# Side-chain changes in a minibinder against a DUF1492 domain protein

Target, a DUF1492 domain protein: MNKAKELLKELQNLDMDIQSRIDEINELEAGLLSSPKWIDVKVQGGQARKVDDVYTQLVVMKEAIEQDTKEVINRKLELGRLINKLKNPKSRSILRVTYITKMYVDDICDKMEISRTTFYTWRNMAISELNEVLERMELN

Starting binder: MTPQQRKIAEELEEVKAEKARVMGETRQLVGGSDLDEETQQAILRQVSDFYEAFIRVLKFALAQ

Co-folded model of the target and the binder:
Amino acid sequence: MNKAKELLKELQNLDMDIQSRIDEINELEAGLLSSPKWIDVKVQGGQARKVDDVYTQLVVMKEAIEQDTKEVINRKLELGRLINKLKNPKSRSILRVTYITKMYVDDICDKMEISRTTFYTWRNMAISELNEVLERMELN
Amino acid sequence: MTPQQRKIAEELEEVKAEKARVMGETRQLVGGSDLDEETQQAILRQVSDFYEAFIRVLKFALAQ
Repeated sequence: MNKAKELLKELQNLDMDIQSRIDEINELEAGLLSSPKWIDVKVQGGQARKVDDVYTQLVVMKEAIEQDTKEVINRKLELGRLINKLKNPKSRSILRVTYITKMYVDDICDKMEISRTTFYTWRNMAISELNEVLERMELN
Repeated sequence: MTPQQRKIAEELEEVKAEKARVMGETRQLVGGSDLDEETQQAILRQVSDFYEAFIRVLKFALAQ
């Protein structure tokens, strides 16, 4: 079992979950924009009911996202401490931009002046180095 | 202002205050870490993006 891959996957899943919740918030706004105003008047507060539904959903989402946001911050701080233990500066840079900053691969390659092939080679090496750090911590 | 509008306006002000508090706490946490400045700003941006999405939709709902 590769502990580094598991740790990185869990962080990626949490990031995707938070982004999905943000996308849901944006969909609530889109729903309000698409409502015909004359229907709201005729249906006796139909627009007000939609606004109430949006407000209620926002309150529920806010509580869930606040907890997830705190967890993401803590996990990124822990990952950063682990990354700092790696000896190879290329490995530290690759892990930071890939998993904390979340840059697109093409932008990473441009910034670091490397090919996509070199990027994946360095990323795989960095993950292996991170796993070695995690295994040493388990023994101590 | 309707009672619904007043409730939404109150929530908007609460979210703004919450954003300021959480951003300040996050800034202290990441500033005390060994992370480089770019990484610290990425974490702060993620927190800010969440609250700005809430604020934007609450402002829109208040205008309806």

However plausible, the structures and binding effects described here were predicted, not measured.

## E18L

Replacing E18 in the binder's first helix with leucine gave a better predicted binder. The glutamate had rested against target E66, bringing two negative charges together, whereas leucine lay against target K62. In this background, the gain may have come from easing that repulsion and offering a nonpolar surface to the lysine's hydrocarbon stem. The variant became the incumbent, the design on which further changes were made and judged.

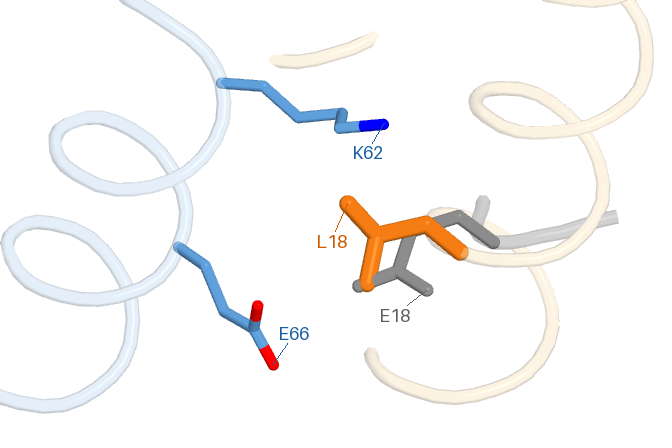
E18L, with the old side chain in gray, the new one in orange, and target K62 and E66 in blue. Here and below, any dashes link polar atoms that lie close in one sampled model; the text follows the consensus of the predictions, so the two can differ.

## Q64K

With Q64K at the binder's C terminus, the modelled interaction got weaker. Glutamine had hydrogen-bonded to target Q47 and touched V51. Lysine instead bonded to the backbone of target L32 and S35 and lay against K37, possibly an awkward meeting of positive charges. The new hydrogen bonds evidently did not offset the costs, and Q64 was retained.

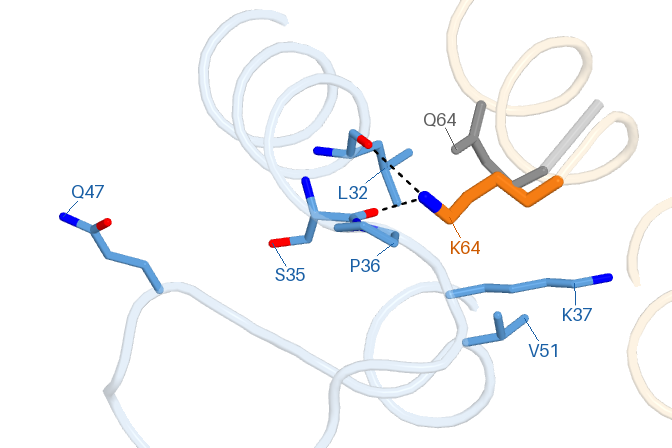
Q64K among target L32, S35, P36, K37, Q47 and V51.

## F50A

The calculation neither favored nor disfavored F50A, in the second helix. The phenylalanine had covered target I18, R21, I22 and I65, while alanine only grazed this region. Removing a ring from a largely hydrophobic patch is usually costly, and the contacts did not explain why it was tolerated here. The incumbent stood.

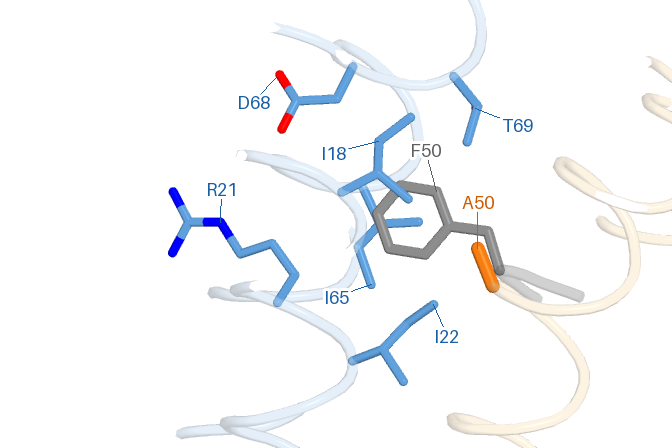
F50A with target I18, R21, I22, I65, D68 and T69.

## A63Q

A63Q, at the end of the second helix, left predicted binding about the same. Alanine had only brushed target K37, and the longer, polar glutamine found no lasting partner. The position appeared to contribute little to the interface, and the change was not kept.

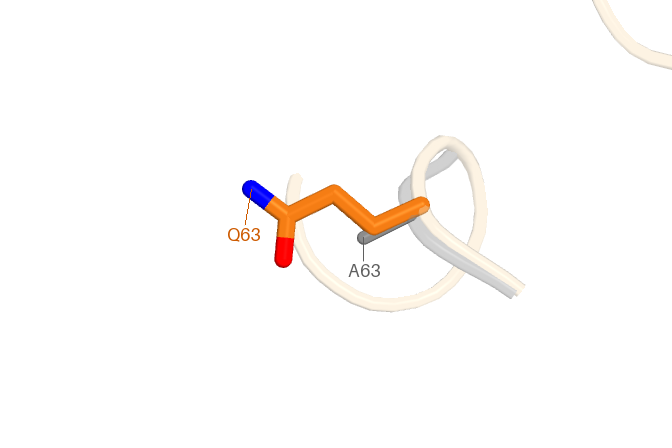
A63Q, with no target residue near enough to be drawn.

## Q4L and Y51F

Combining Q4L in the first helix with Y51F in the second gave an equally good predicted binder. Leucine could not reproduce glutamine's hydrogen bond to the backbone of target A48, but it rested on target V51 and D52. The binder's ring at position 51 met target I65 with or without its hydroxyl. Neither polar group seemed essential, and the incumbent was unchanged.

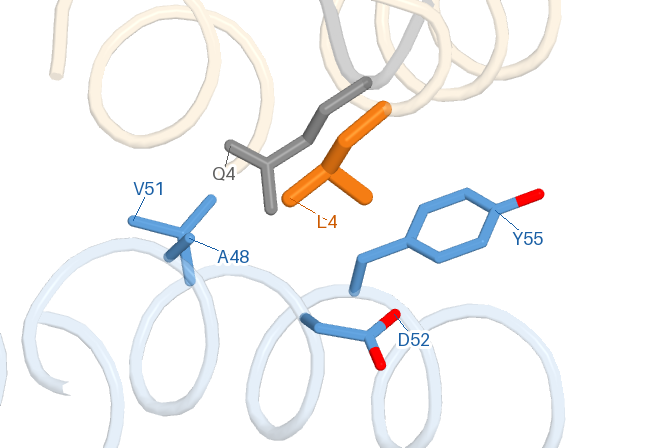
Q4L beside target A48, V51, D52 and Y55.

## V57A and F60V

The modelled interaction got stronger when V57A and F60V were made together in the second helix. Binder V57 had touched target I25, E29 and L58, of which alanine kept only L58. At position 60, valine reached the same target residues as phenylalanine had: E29, L32 and L33. Nearby, binder R56 gained contact with target E29, and binder Q64 with target L32.

Smaller side chains may have let this end of the helix settle more comfortably, although neither change could be credited separately. Both entered the incumbent.

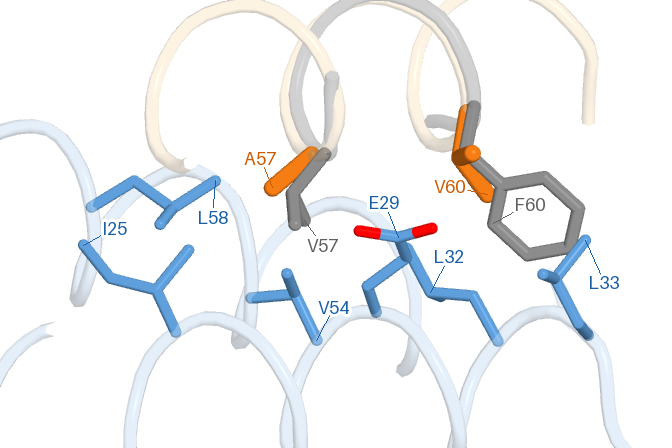
V57A and F60V facing target I25, E29, L32, L33, V54 and L58.

## K7R and Q64S

K7R in the first helix, paired with Q64S at the terminus, made little difference to the calculation. Arginine lost lysine's salt bridge to target D52 and only skimmed Y55. Serine gave up glutamine's contacts with target L32, Q47 and V51, while its backbone hydrogen-bonded to K37. The original contacts thus seemed replaceable, but neither change was carried forward.

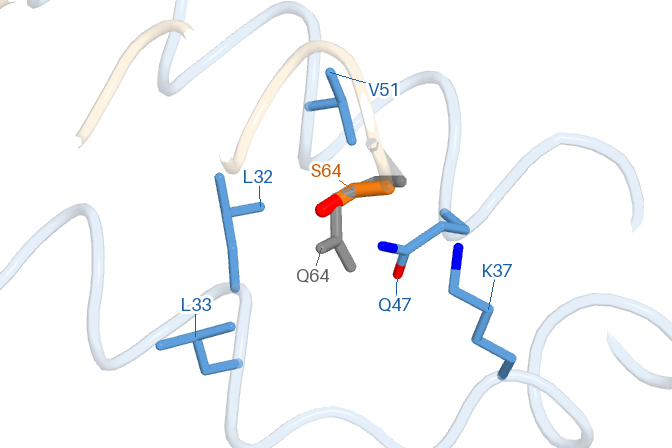
Q64S near target L32, L33, K37, Q47 and V51.

## I8V and D34L

The variant carrying I8V and D34L was no better or poorer a predicted binder than the incumbent. In the first helix, valine still reached target Y55 despite having one carbon fewer. In the loop between the helices, residue 34 lost its backbone hydrogen bond to target N84, and leucine made only glancing contact there. The added hydrophobic surface apparently found little to cover, and the pair was set aside.

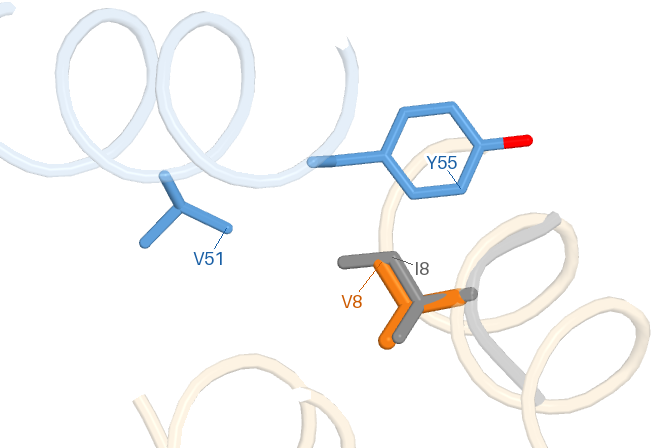
I8V beside target V51 and Y55.

## K7I and I43E

K7I with I43E produced a far poorer predicted binder. In the second helix, I43 had nestled against target K76 and I100; glutamate formed a salt bridge with K76 but lost I100. Binder V30, L35 and E38 also lost their respective contacts with target L77, G80 and K111. At position 7, isoleucine stayed on target Y55 without the salt bridge to D52.

That bridge had also disappeared in the K7R variant without evident harm, so I43E was the likelier cause, though it was not tested alone. Stripping water from a carboxylate in a nonpolar site can cost more than a salt bridge returns. Both changes were rejected.

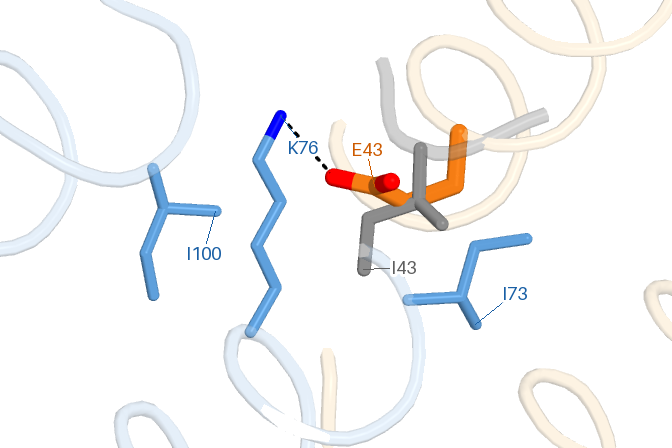
I43E with target I73, K76 and I100.

## L18E and F50L

The modelled interaction held steady with L18E and F50L. Leucine at position 50 preserved the hydrophobic contacts with target I18, I22 and I65 but no longer reached R21 or D68. Glutamate at position 18 restored the like-charge pairing with target E66. Given the earlier gain from E18L, a penalty might have been expected, and the contacts did not account for its absence. The incumbent remained.

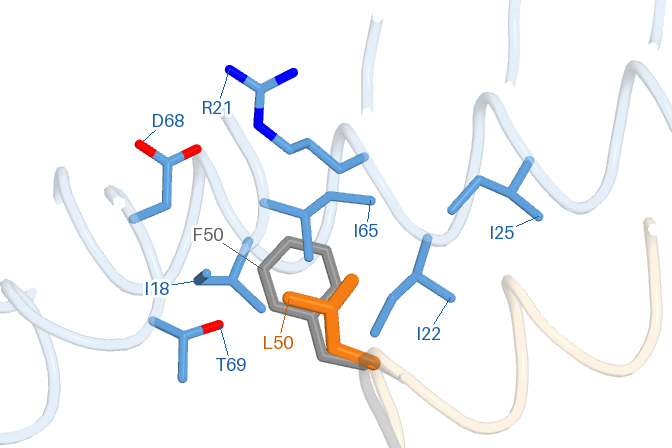
F50L against target I18, R21, I22, I25, I65, D68 and T69.

## A42G and F50L

Pairing A42G with F50L, both in the second helix, gave a comparable predicted binder. Glycine removed the methyl group that had touched target T101, and leucine again covered target I18, I22 and I65. Neither that methyl nor the aromatic ring appeared necessary, even though glycine also tends to destabilize helices. The variant was not adopted.

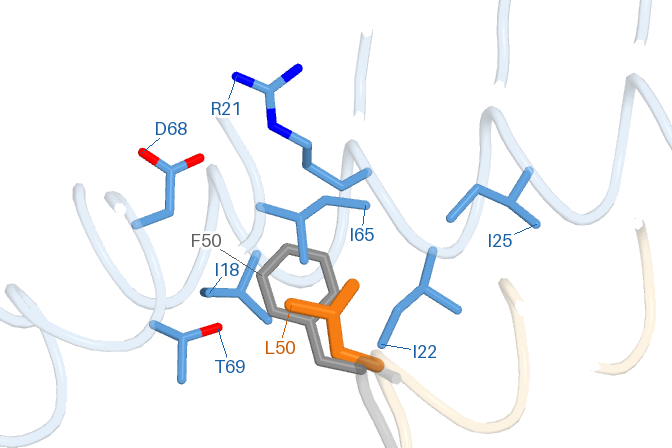
F50L and the target surface around I18, I22, I25 and I65.

## T26K and A57I

The calculation disfavored T26K combined with A57I. In the first helix, lysine touched target I73 as threonine had, but brought a charge near this hydrophobic residue. Isoleucine at position 57 reached target I25, L28, E29, V54 and L58, where alanine had met only L58.

Wider contact did not ensure a better fit. Crowding at position 57 would agree with the result for V57A and F60V, but each variant carried a second change, so this remained an inference. The incumbent kept T26 and A57.

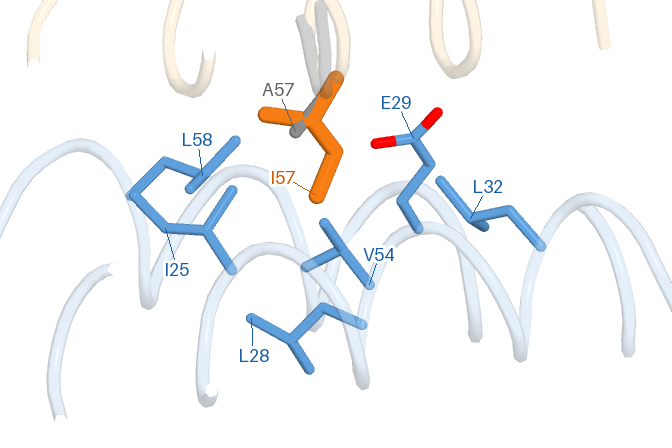
A57I surrounded by target I25, L28, E29, L32, V54 and L58.

## L18E and F50A

Together, L18E and F50A left the modelled interaction about as strong as before. Alanine at position 50 retained only target I22. The glutamate again lay near target E66, but also formed a salt bridge with target K62, which may have partly balanced the repulsion. Neither change was taken up.

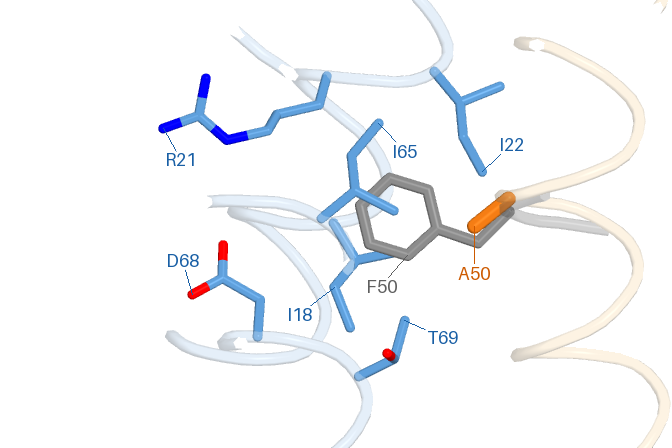
F50A opposite target I18, R21, I22, I65, D68 and T69.

## D36M and A61V

The calculation was indifferent to D36M in the loop combined with A61V in the second helix. Methionine gave up aspartate's salt bridge to target R96. Valine rested on target Y55, whereas alanine had only grazed L32 and V51. A polar loss and a nonpolar gain may have cancelled, or both may have mattered little. The incumbent stayed in place.

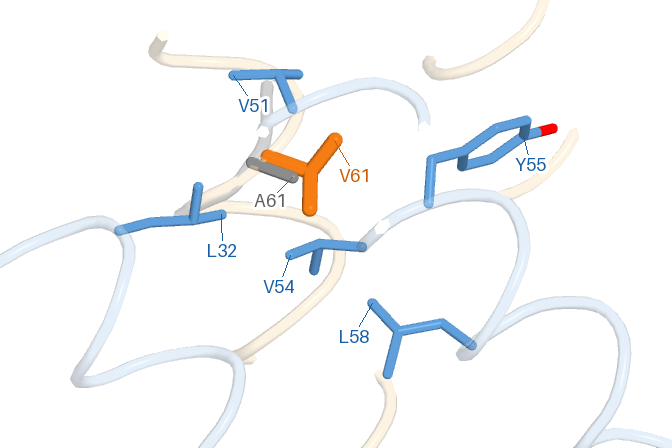
A61V near target L32, V51, V54, Y55 and L58.

## F50A in the A57 and V60 background

Made alone on the current incumbent, F50A again gave a similar predicted binder. Alanine kept target I22 and relinquished I18, R21, I65 and D68, so the ring's broad contact seemed to bring little net benefit. Because the result matched that of L18E with F50A, it also suggested that leucine at binder position 18 mattered less in this setting. The variant was not kept.

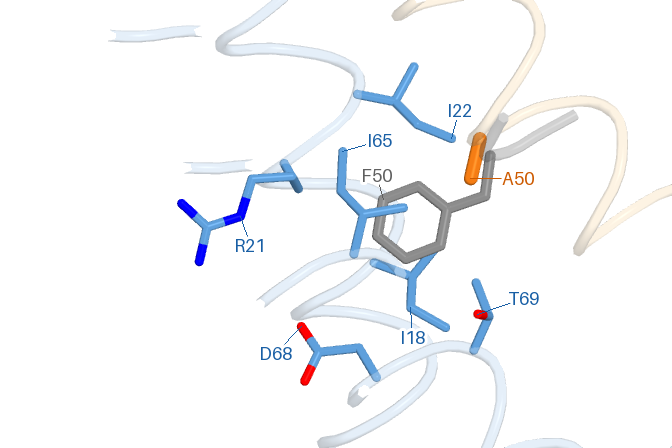
F50A alongside target I18, R21, I22, I65, D68 and T69.

## F50A and F54L

F50A together with F54L, one helical turn away, was favored by the calculation. Alanine again touched only target I22, and leucine met the same target residues as F54 had: I25, L58, K62 and I65. Binder A53 gained contact with target I25, and binder V15 with target K62.

Since F50A alone had been neutral on the same incumbent, the gain pointed to F54L, at least in the presence of A50. Leucine perhaps fitted this site with less crowding than a rigid ring. Both changes passed into the incumbent.

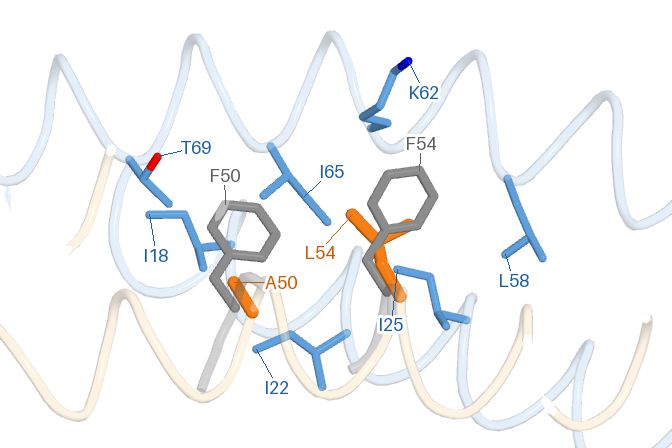
F50A and F54L with target I18, I22, I25, L58, K62, I65 and T69.

## A42S and L58F

With A42S and L58F in the second helix, the modelled interaction became neither stronger nor weaker. Serine maintained alanine's contact with target T101, and the binder's new F58 lay against target L58, as its leucine had. Neither the hydroxyl nor the ring found an additional partner, and the changes were dropped.

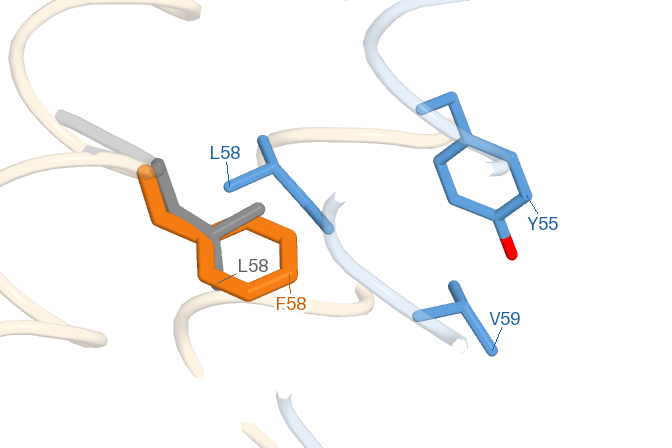
Binder change L58F beside target Y55, L58 and V59.

## The final design and what the target favored

The best design carried E18L, F50A, F54L, V57A and F60V, and was a far better predicted binder than the starting sequence.

Final binder: MTPQQRKIAEELEEVKALKARVMGETRQLVGGSDLDEETQQAILRQVSDAYEALIRALKVALAQ

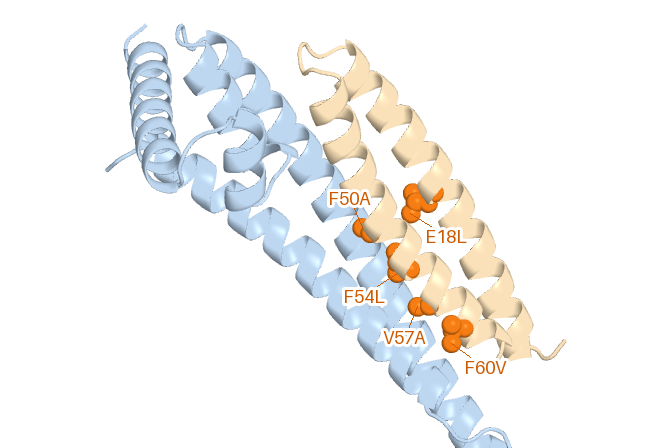
The final complex, with the target in pale blue, the binder in pale orange, and side chains that differ from the start as orange spheres.

The predictions favored small or medium nonpolar side chains along the binder's second helix. I43 lay against target K76 and I100, and V47 against target T69 and I73. L54 sat among target I25, L58, K62 and I65, A57 met target L58, and V60 covered target E29, L32 and L33. Leucine was preferred to phenylalanine at position 54 alongside A50, while A57 and V60 were favored as a pair. Position 50 accepted phenylalanine, leucine or alanine.

On the first helix, K7, I8 and E11 gathered around target Y55, and leucine suited position 18 beside target K62 and E66, although its advantage depended on the background. Binder Q46 hydrogen-bonded to target D15 and K76, and binder E38 paired with target K111, but neither position was varied.

The calculations argued against lysine at binder position 64. From paired changes, they also cautioned against a negative charge at position 43 and, less certainly, against bulk at 57 or lysine at 26. Overall, they favored a compact hydrophobic face over larger side chains that simply touched more of the target.